Client: How does a small helical binder grip a site where greasy leucine, valine and proline side chains lie among an arginine, an aspartate and other polar groups? The target is a bacterial sequence annotated as pancreas/duodenum homeobox protein 1, and the binder is a 65-residue minibinder.

Target sequence: MVQKDFDNILTQEFLDELLPPERTDQFFDALYGDASEGAYDIRLEPISISGSRIVLAFNLLRRPDKCLVCSLTYGLPNVFSRHPLINIKGMVEKIKEAGIPAKKWRLGDTEENSPSLHVIPLYIDLD

Starting binder: SRKEREYRRAKRELDMFWRSFVKGGGGRITDDVLDNMEAFALDFAGPEIARRYMRELRREYRRLQ

This is the structural model for those sequences.
């Protein structure tokens, strides 16, 4: 498995198909009954790609006039790993169908990169 | 008591997530949805609270079926 082939599969367009922008509002609507209550947008982006491991990011981008720190994002990995609207199991199955030999996945702890950006890493082990 | 207050606080949050899991799964309550909720509750609130919560939750849905 050549690393260059994985880069060609894991494009931002592909990742946006796995987690489309409207999924964020669906998630907040399910959680709060009102999508406008959400404090962040969720976008899936690549962090690193190697022959043995892929790291993707759930980027939590603060919405205008919201407080990301107040949203207690440190609890989100537990929610994301099991919530049907995030559906990481389904994302990993689609990554496999695209030709990447994903074996296991796990979420890392939330990283506070700035007041406007928190990151939850998704680790996908190959072989 | 202290244990009962702790449970009530946890239950408010567990109920919120439960409702979101059901809504996010299309409104159907299946064994898979219940199993996912149990795994979430164990991680979120620990085995003692999760066991009590899931017993009450499963009893509610068993009675309605």
């Amino acid at each position: 498995m050549v690393q260059k082939d994985f880069d060609n599969i894991l494009t931002q367009e592909f990742l946006d198909e796995l987690l489309p922008p409207e999924r964020t509002d669906q998630f907040f609507d399910a959680l709060y009954g009102d999508a406008s209550e959400g404090a962040y947008d969720i976008r899936l982006e690549p962090i690193s790609i190697s022959g043995s491991r892929i790291v993707l990011a759930f980027n939590l981008l603060r919405r205008p006039d919201k407080c990301l720190v107040c949203s207690l994002t440190y609890g989100l990995p537990n929610v994301f790993s099991r919530h049907p609207l995030i559906n990481i199991k389904g994302m990993v199955e689609k990554i496999k169908e695209a030709g990447i030999p994903a074996k296991k996945w796990r979420l890392g702890d939330t990283e506070e990169n700035s007041p406007s950006l928190h990151v939850i890493p998704l680790y996908i082990d190959l072989d | 008591s202290r244990k009962e207050r702790e449970y009530r606080r946890a239950k408010r949050e567990l109920d919120m997530f439960w409702r979101s899991f059901v809504k996010g799964g299309g409104g159907r309550i299946t064994d898979d949805v219940l199993d996912n909720m149990e795994a979430f509750a164990l991680d979120f609130a620990g085995p003692e609270i999760a066991r009590r919560y899931m017993r009450e939750l499963r009893r509610e849905y068993r009675r309605l079926q």

Consultant: It has to cover the nonpolar surface without leaving polar groups buried and unpaired. At the start, the binder's first helix lies against target Asp29 to Leu31, Val79 and Arg82 to Pro84, while its second meets target Asn78, Val79 and Arg82. All structures and binding outcomes here are computed, not measured.

Client: The starting binder is the running best. I claim the D43A variant binds about equally well. True or false?

Consultant: False; it is predicted to bind worse. Binder Asp43, on the second helix, rests against target Asn78 and forms a salt bridge with target Arg82. Alanine has no charge to offer, and the variant has no reliable docked position, plausibly because that pairing is gone.

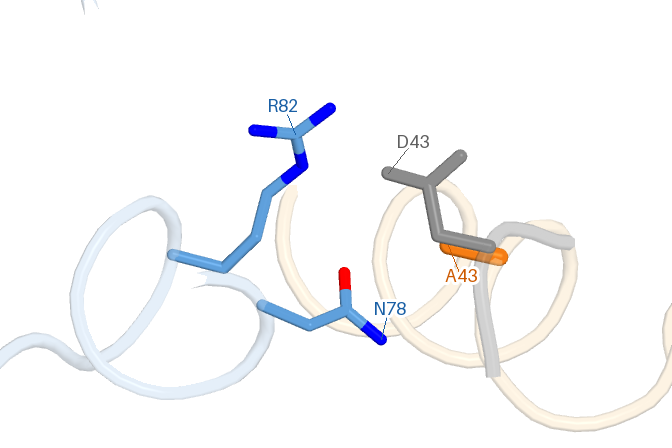
D43A beside target Asn78 and Arg82, with the old side chain gray, the new one orange and target residues blue. These views use one predicted model apiece and draw its polar contacts as dashes; only those that persist from model to model count as bonds in the text.

Client: F21W makes a better binder than the running best. Agree or disagree?

Consultant: Disagree; its predicted binding is worse. Binder Phe21, on the first helix, nestles against target Arg82, His83 and Pro84, where a helix gives way to a loop. With tryptophan the binding arrangement becomes uncertain, suggesting that the double ring fits poorly there.

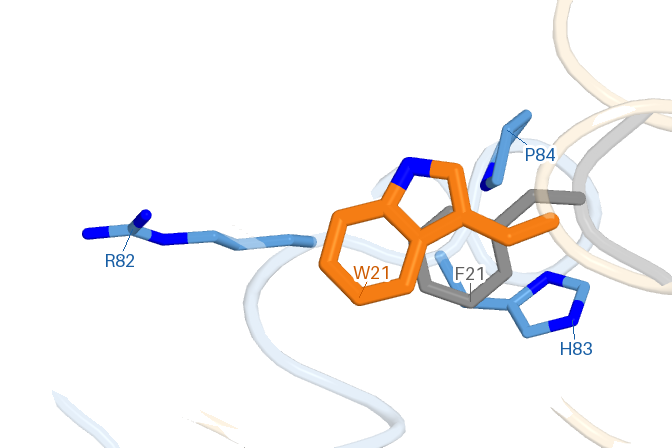
F21W with target Arg82, His83 and Pro84.

Client: Where does the F17Q variant stand relative to the running best?

Consultant: Ahead in predicted binding, so it becomes the running best. Binder Phe17, on the first helix, lies against target Leu31 and Val79, which glutamine only grazes. Elsewhere, binder Asn36 gains contact with target Arg82, and binder Ser20 loses contact with target Ala30. Giving up a hydrophobic contact is no obvious benefit, but removing the ring may let the helices settle differently.

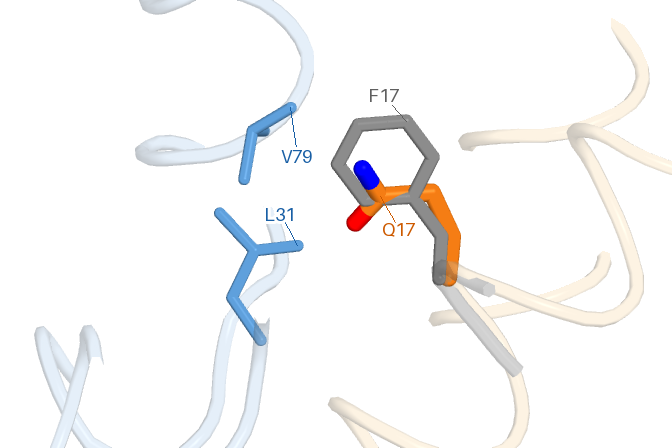
F17Q with target Leu31 and Val79.

Client: True or false: adding F40N leaves binding about the same?

Consultant: False; the modelled binding is far worse. Binder Phe40, on the second helix, covers target Asn78 and Val79. With asparagine, no dependable complex emerges. A short polar amide is probably a poor substitute for a broad nonpolar face over valine.

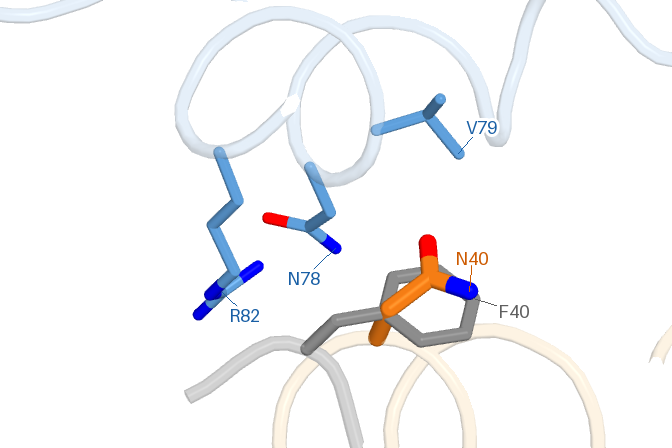
F40N with target Asn78, Val79 and Arg82.

Client: Suppose I say K11A/F21W beats the running best. Do you agree?

Consultant: No, it is predicted to bind far worse. Binder Lys11, on the first helix, has no lasting target contact, whereas Phe21 sits against target Arg82, His83 and Pro84. The variant cannot be placed with confidence. Tryptophan is the likelier culprit, having hurt on its own, but K11A may contribute.

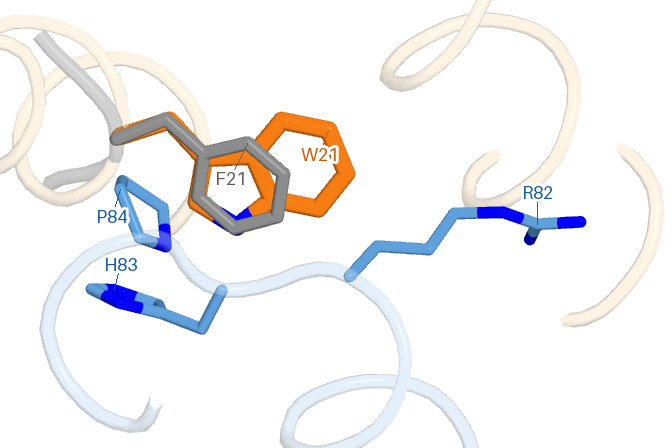
The F21W edit of this pair, with target Arg82, His83 and Pro84.

Client: How does D43T rank against the running best?

Consultant: Behind it in predicted binding. Threonine at binder position 43 touches target Asn78, but the aspartate's salt bridge to target Arg82 disappears. As with alanine, a neutral side chain seems unable to make up for the charge pair.

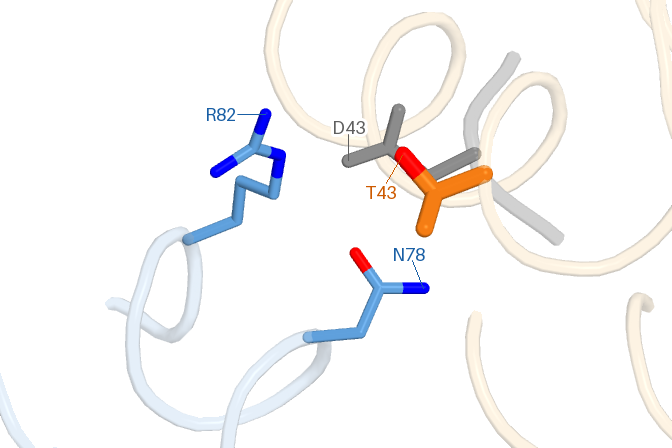
D43T with target Asn78 and Arg82.

Client: The F40L variant and the running best bind about equally. True or false?

Consultant: False; the variant is computed to bind worse. Leucine still reaches target Asn78 and Val79, just as binder Phe40 does, so the contact partners alone don't explain the drop. Perhaps a flat ring covers them more fully than a branched chain can.

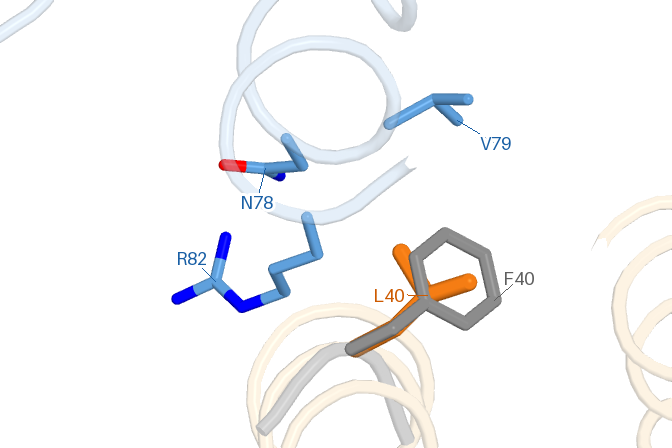
F40L with target Asn78, Val79 and Arg82.

Client: G25N improves on the running best. Agree or disagree?

Consultant: Agree, it is predicted to bind better. Binder Gly25, at the end of the first helix, hardly reaches target Pro84, while asparagine settles against it. The added side chain probably supplies close contact with the proline ring. The running best now carries F17Q/G25N.

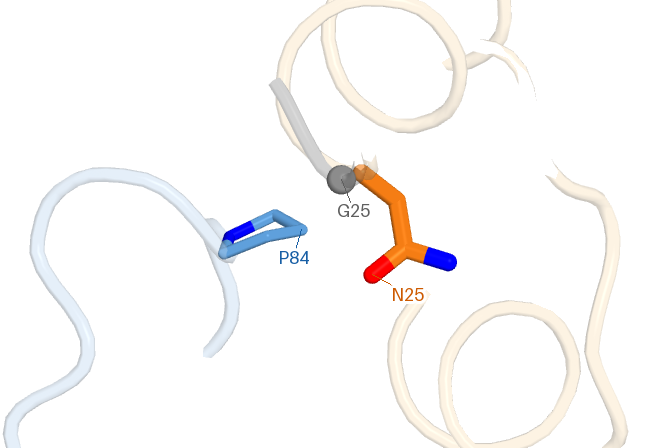
G25N with target Pro84.

Client: Where does G24F fall relative to that running best?

Consultant: Far behind, by prediction. Binder Gly24, on the first helix, lightly brushes target Ala30, His83, Pro84 and Leu85. With phenylalanine there is no convincing bound arrangement. I infer that the helix passes too close to the target here to admit a large ring, so light contact need not mean spare room.

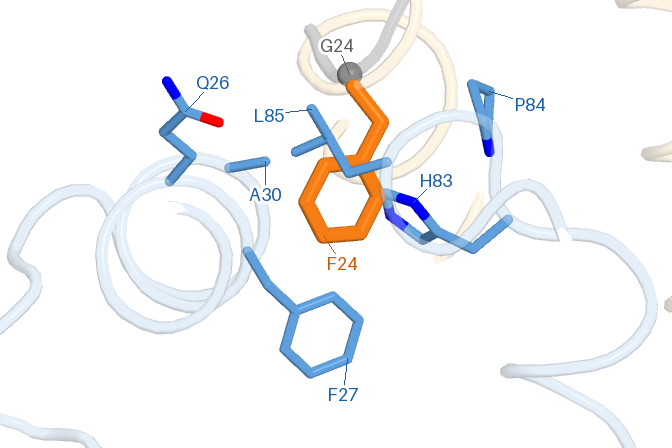
G24F laid onto the earlier design's pose, with target Gln26, Phe27, Ala30, His83, Pro84 and Leu85.

Client: Is it true that N25H binds about as well as the running best?

Consultant: No, it is expected to bind far worse. Binder Asn25 leans on target Pro84, but histidine leaves the binder without a well-defined position. Since asparagine outdoes both glycine and histidine, this spot may suit a modest side chain, with the imidazole ring too bulky or its polar atoms badly placed.

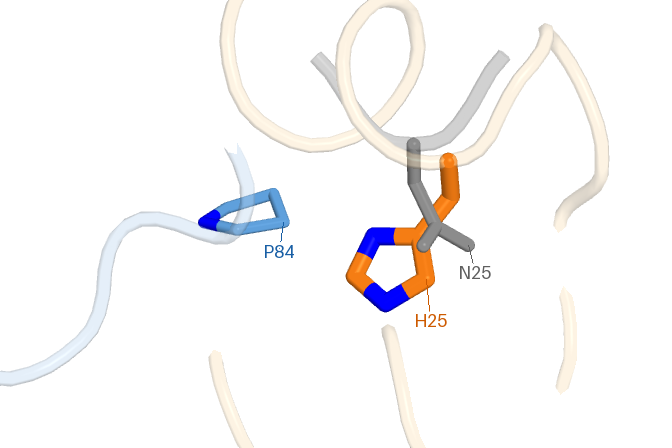
N25H with target Pro84.

Client: I claim A39W/D43E is a better binder than the running best. Do you agree?

Consultant: I disagree; predicted binding is worse. At binder position 39, on the second helix, tryptophan contacts target Arg82 as alanine does. Binder Glu43 keeps the negative charge, yet loses the salt bridge to that arginine and only skims target Asn78. Binder Lys23 gains a hydrogen bond to the backbone of target Asp29. The lost bridge may explain the result, though either the longer acid or its bulky neighbor could be responsible.

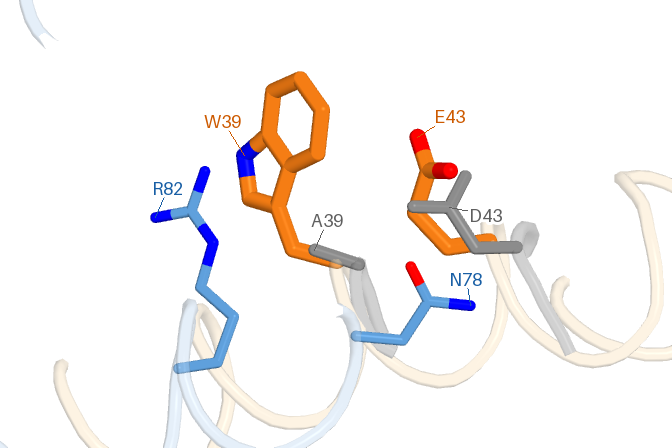
A39W/D43E with target Asn78 and Arg82.

Client: Where would you place F21L against the running best?

Consultant: Far behind in computed binding. The fit of binder Phe21 against target Arg82, His83 and Pro84 gives way to an unsettled complex. Leucine is hydrophobic but not aromatic, and tryptophan is aromatic but larger, so both shape and size appear to matter.

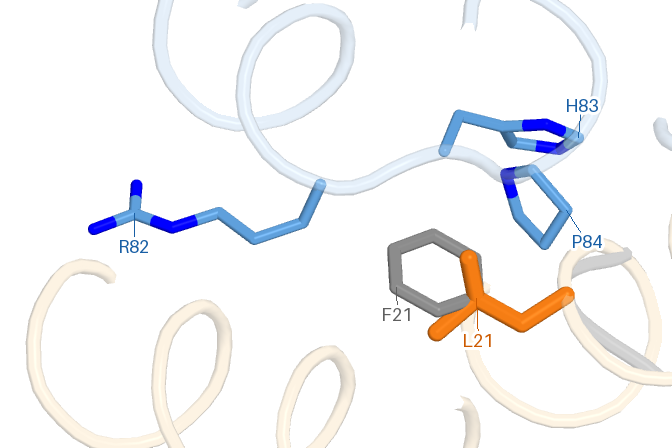
F21L laid onto the earlier design's pose, with target Arg82, His83 and Pro84.

Client: F40V is about level with the running best. True or false?

Consultant: False; it is predicted to bind far worse. In the running best, binder Phe40 contacts target Asn78 and Val79, with a backbone hydrogen bond to the former. Valine keeps only the Val79 contact. Binder Phe21 now touches that target valine too, while binder Asp43 meets target Asn78 and loses its salt bridge to target Arg82. Shortening one side chain seems to disturb the surrounding interface.

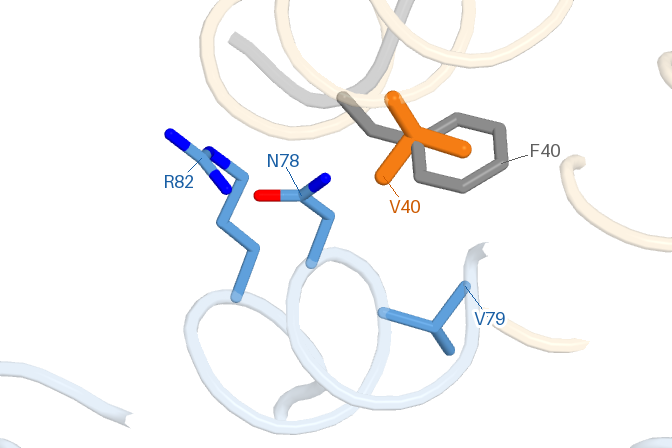
F40V with target Asn78, Val79 and Arg82.

Client: Agree or disagree: R19G/F21Y binds better than the running best?

Consultant: Disagree; the prediction is far worse. Binder Arg19, on the first helix, only grazes target Ala30, while Phe21 lies against target Arg82, His83 and Pro84. The variant has no trustworthy placement. Glycine could loosen the helix, or tyrosine's hydroxyl could crowd a snug site; the paired edits leave the cause open.

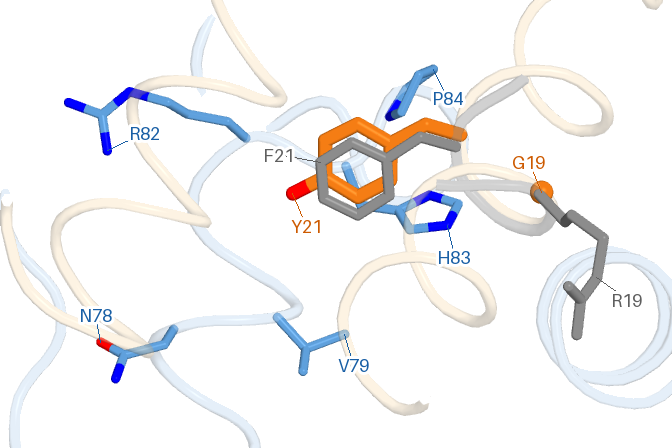
R19G/F21Y with target Asn78, Val79, Arg82, His83 and Pro84.

Client: Where does N36S/A39F stand relative to the running best?

Consultant: Far behind in modelled binding. Both binder positions face target Arg82 from the second helix. Asn36 rests on that arginine and hydrogen-bonds to its backbone, whereas serine scarcely reaches it. Phe39 keeps alanine's contact, but binder Asp43 loses its salt bridge, while binder Lys23 gains a hydrogen bond to the backbone of target Asp29. Both variants with a large ring at position 39 lose the bridge, which suggests crowding, although neither isolates that edit.

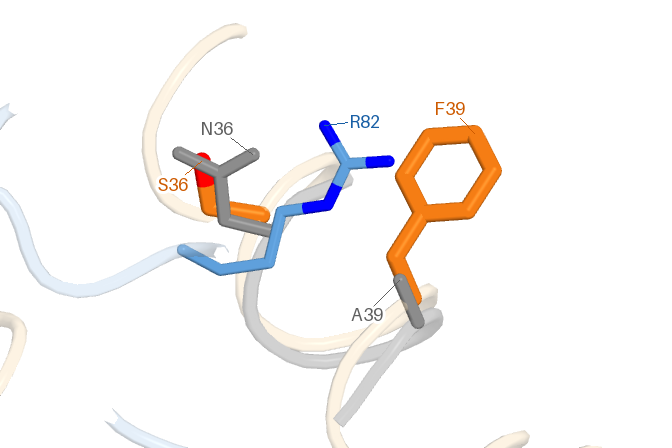
N36S/A39F with target Arg82.

Client: K23R/V33L and the running best bind about equally. True or false?

Consultant: False; the variant is predicted to bind better and becomes the running best. On the first helix, binder Lys23 forms a salt bridge with target Asp29 and touches target Ala30. Arginine gives up the bridge but stays against Ala30 and hydrogen-bonds to its backbone. On the second helix, binder Val33 barely reaches target Pro84, while the longer leucine sits against it. Either new interaction could account for the gain, so neither edit gets sole credit.

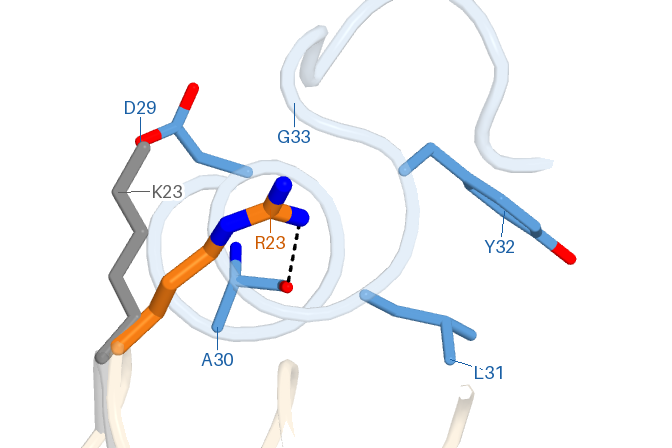
The K23R edit with target Asp29, Ala30, Leu31, Tyr32 and Gly33.

Client: R19K makes a better binder than that running best. Agree or disagree?

Consultant: Disagree; predicted binding is about equal, and the edit is not carried forward. Arginine and lysine at binder position 19 both make only glancing contact with target Ala30. Exchanging one long, positive side chain for another at the rim presumably changes little.

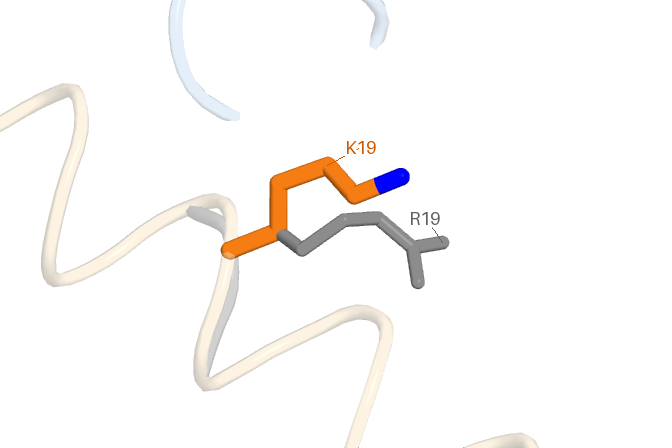
R19K on the binder, with no target residue close enough to be drawn.

Client: Which design is best overall?

Consultant: The one carrying F17Q/K23R/G25N/V33L. It is predicted to bind far better than the start, and its interface is modelled with confidence.

Its sequence: SRKEREYRRAKRELDMQWRSFVRGNGGRITDDLLDNMEAFALDFAGPEIARRYMRELRREYRRLQ

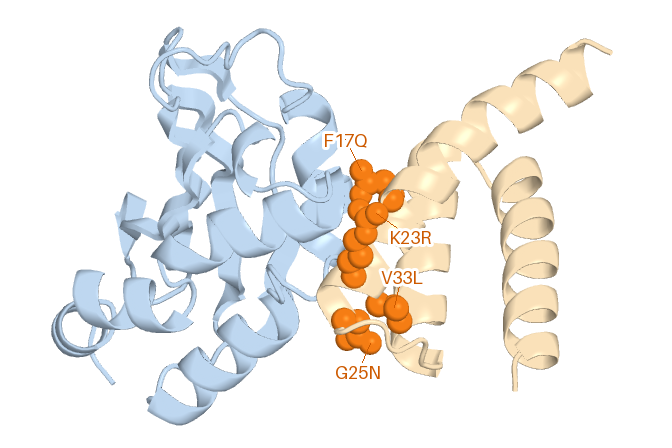
The whole final complex, with the target pale blue, the binder pale orange and side chains that differ from the start as orange spheres.

Client: What does this target want from a binder?

Consultant: The predictions favor two phenylalanines on the binder: Phe21 against target Arg82, His83 and Pro84, and Phe40 against target Asn78, Val79 and Arg82. They also favor binder Asp43 paired with target Arg82, with binder Asn36 and the small Ala39 alongside. Binder Ser20 touches target Leu31 and hydrogen-bonds to target His83, though no variant tests it.

Around that core, they favor glutamine over phenylalanine at binder position 17, glycine over a large ring at 24, and asparagine at 25 beside target Pro84. Binder Arg23 and Leu33 are favored as a pair, reaching the target's Ala30 backbone and Pro84 respectively.

On the binder, the predictions argue against trading either core phenylalanine for a smaller side chain, enlarging the ring at 21, putting rings at 24 or 25, or neutralizing position 43. Bulk at 39 is also suspect, though that evidence comes only from paired edits.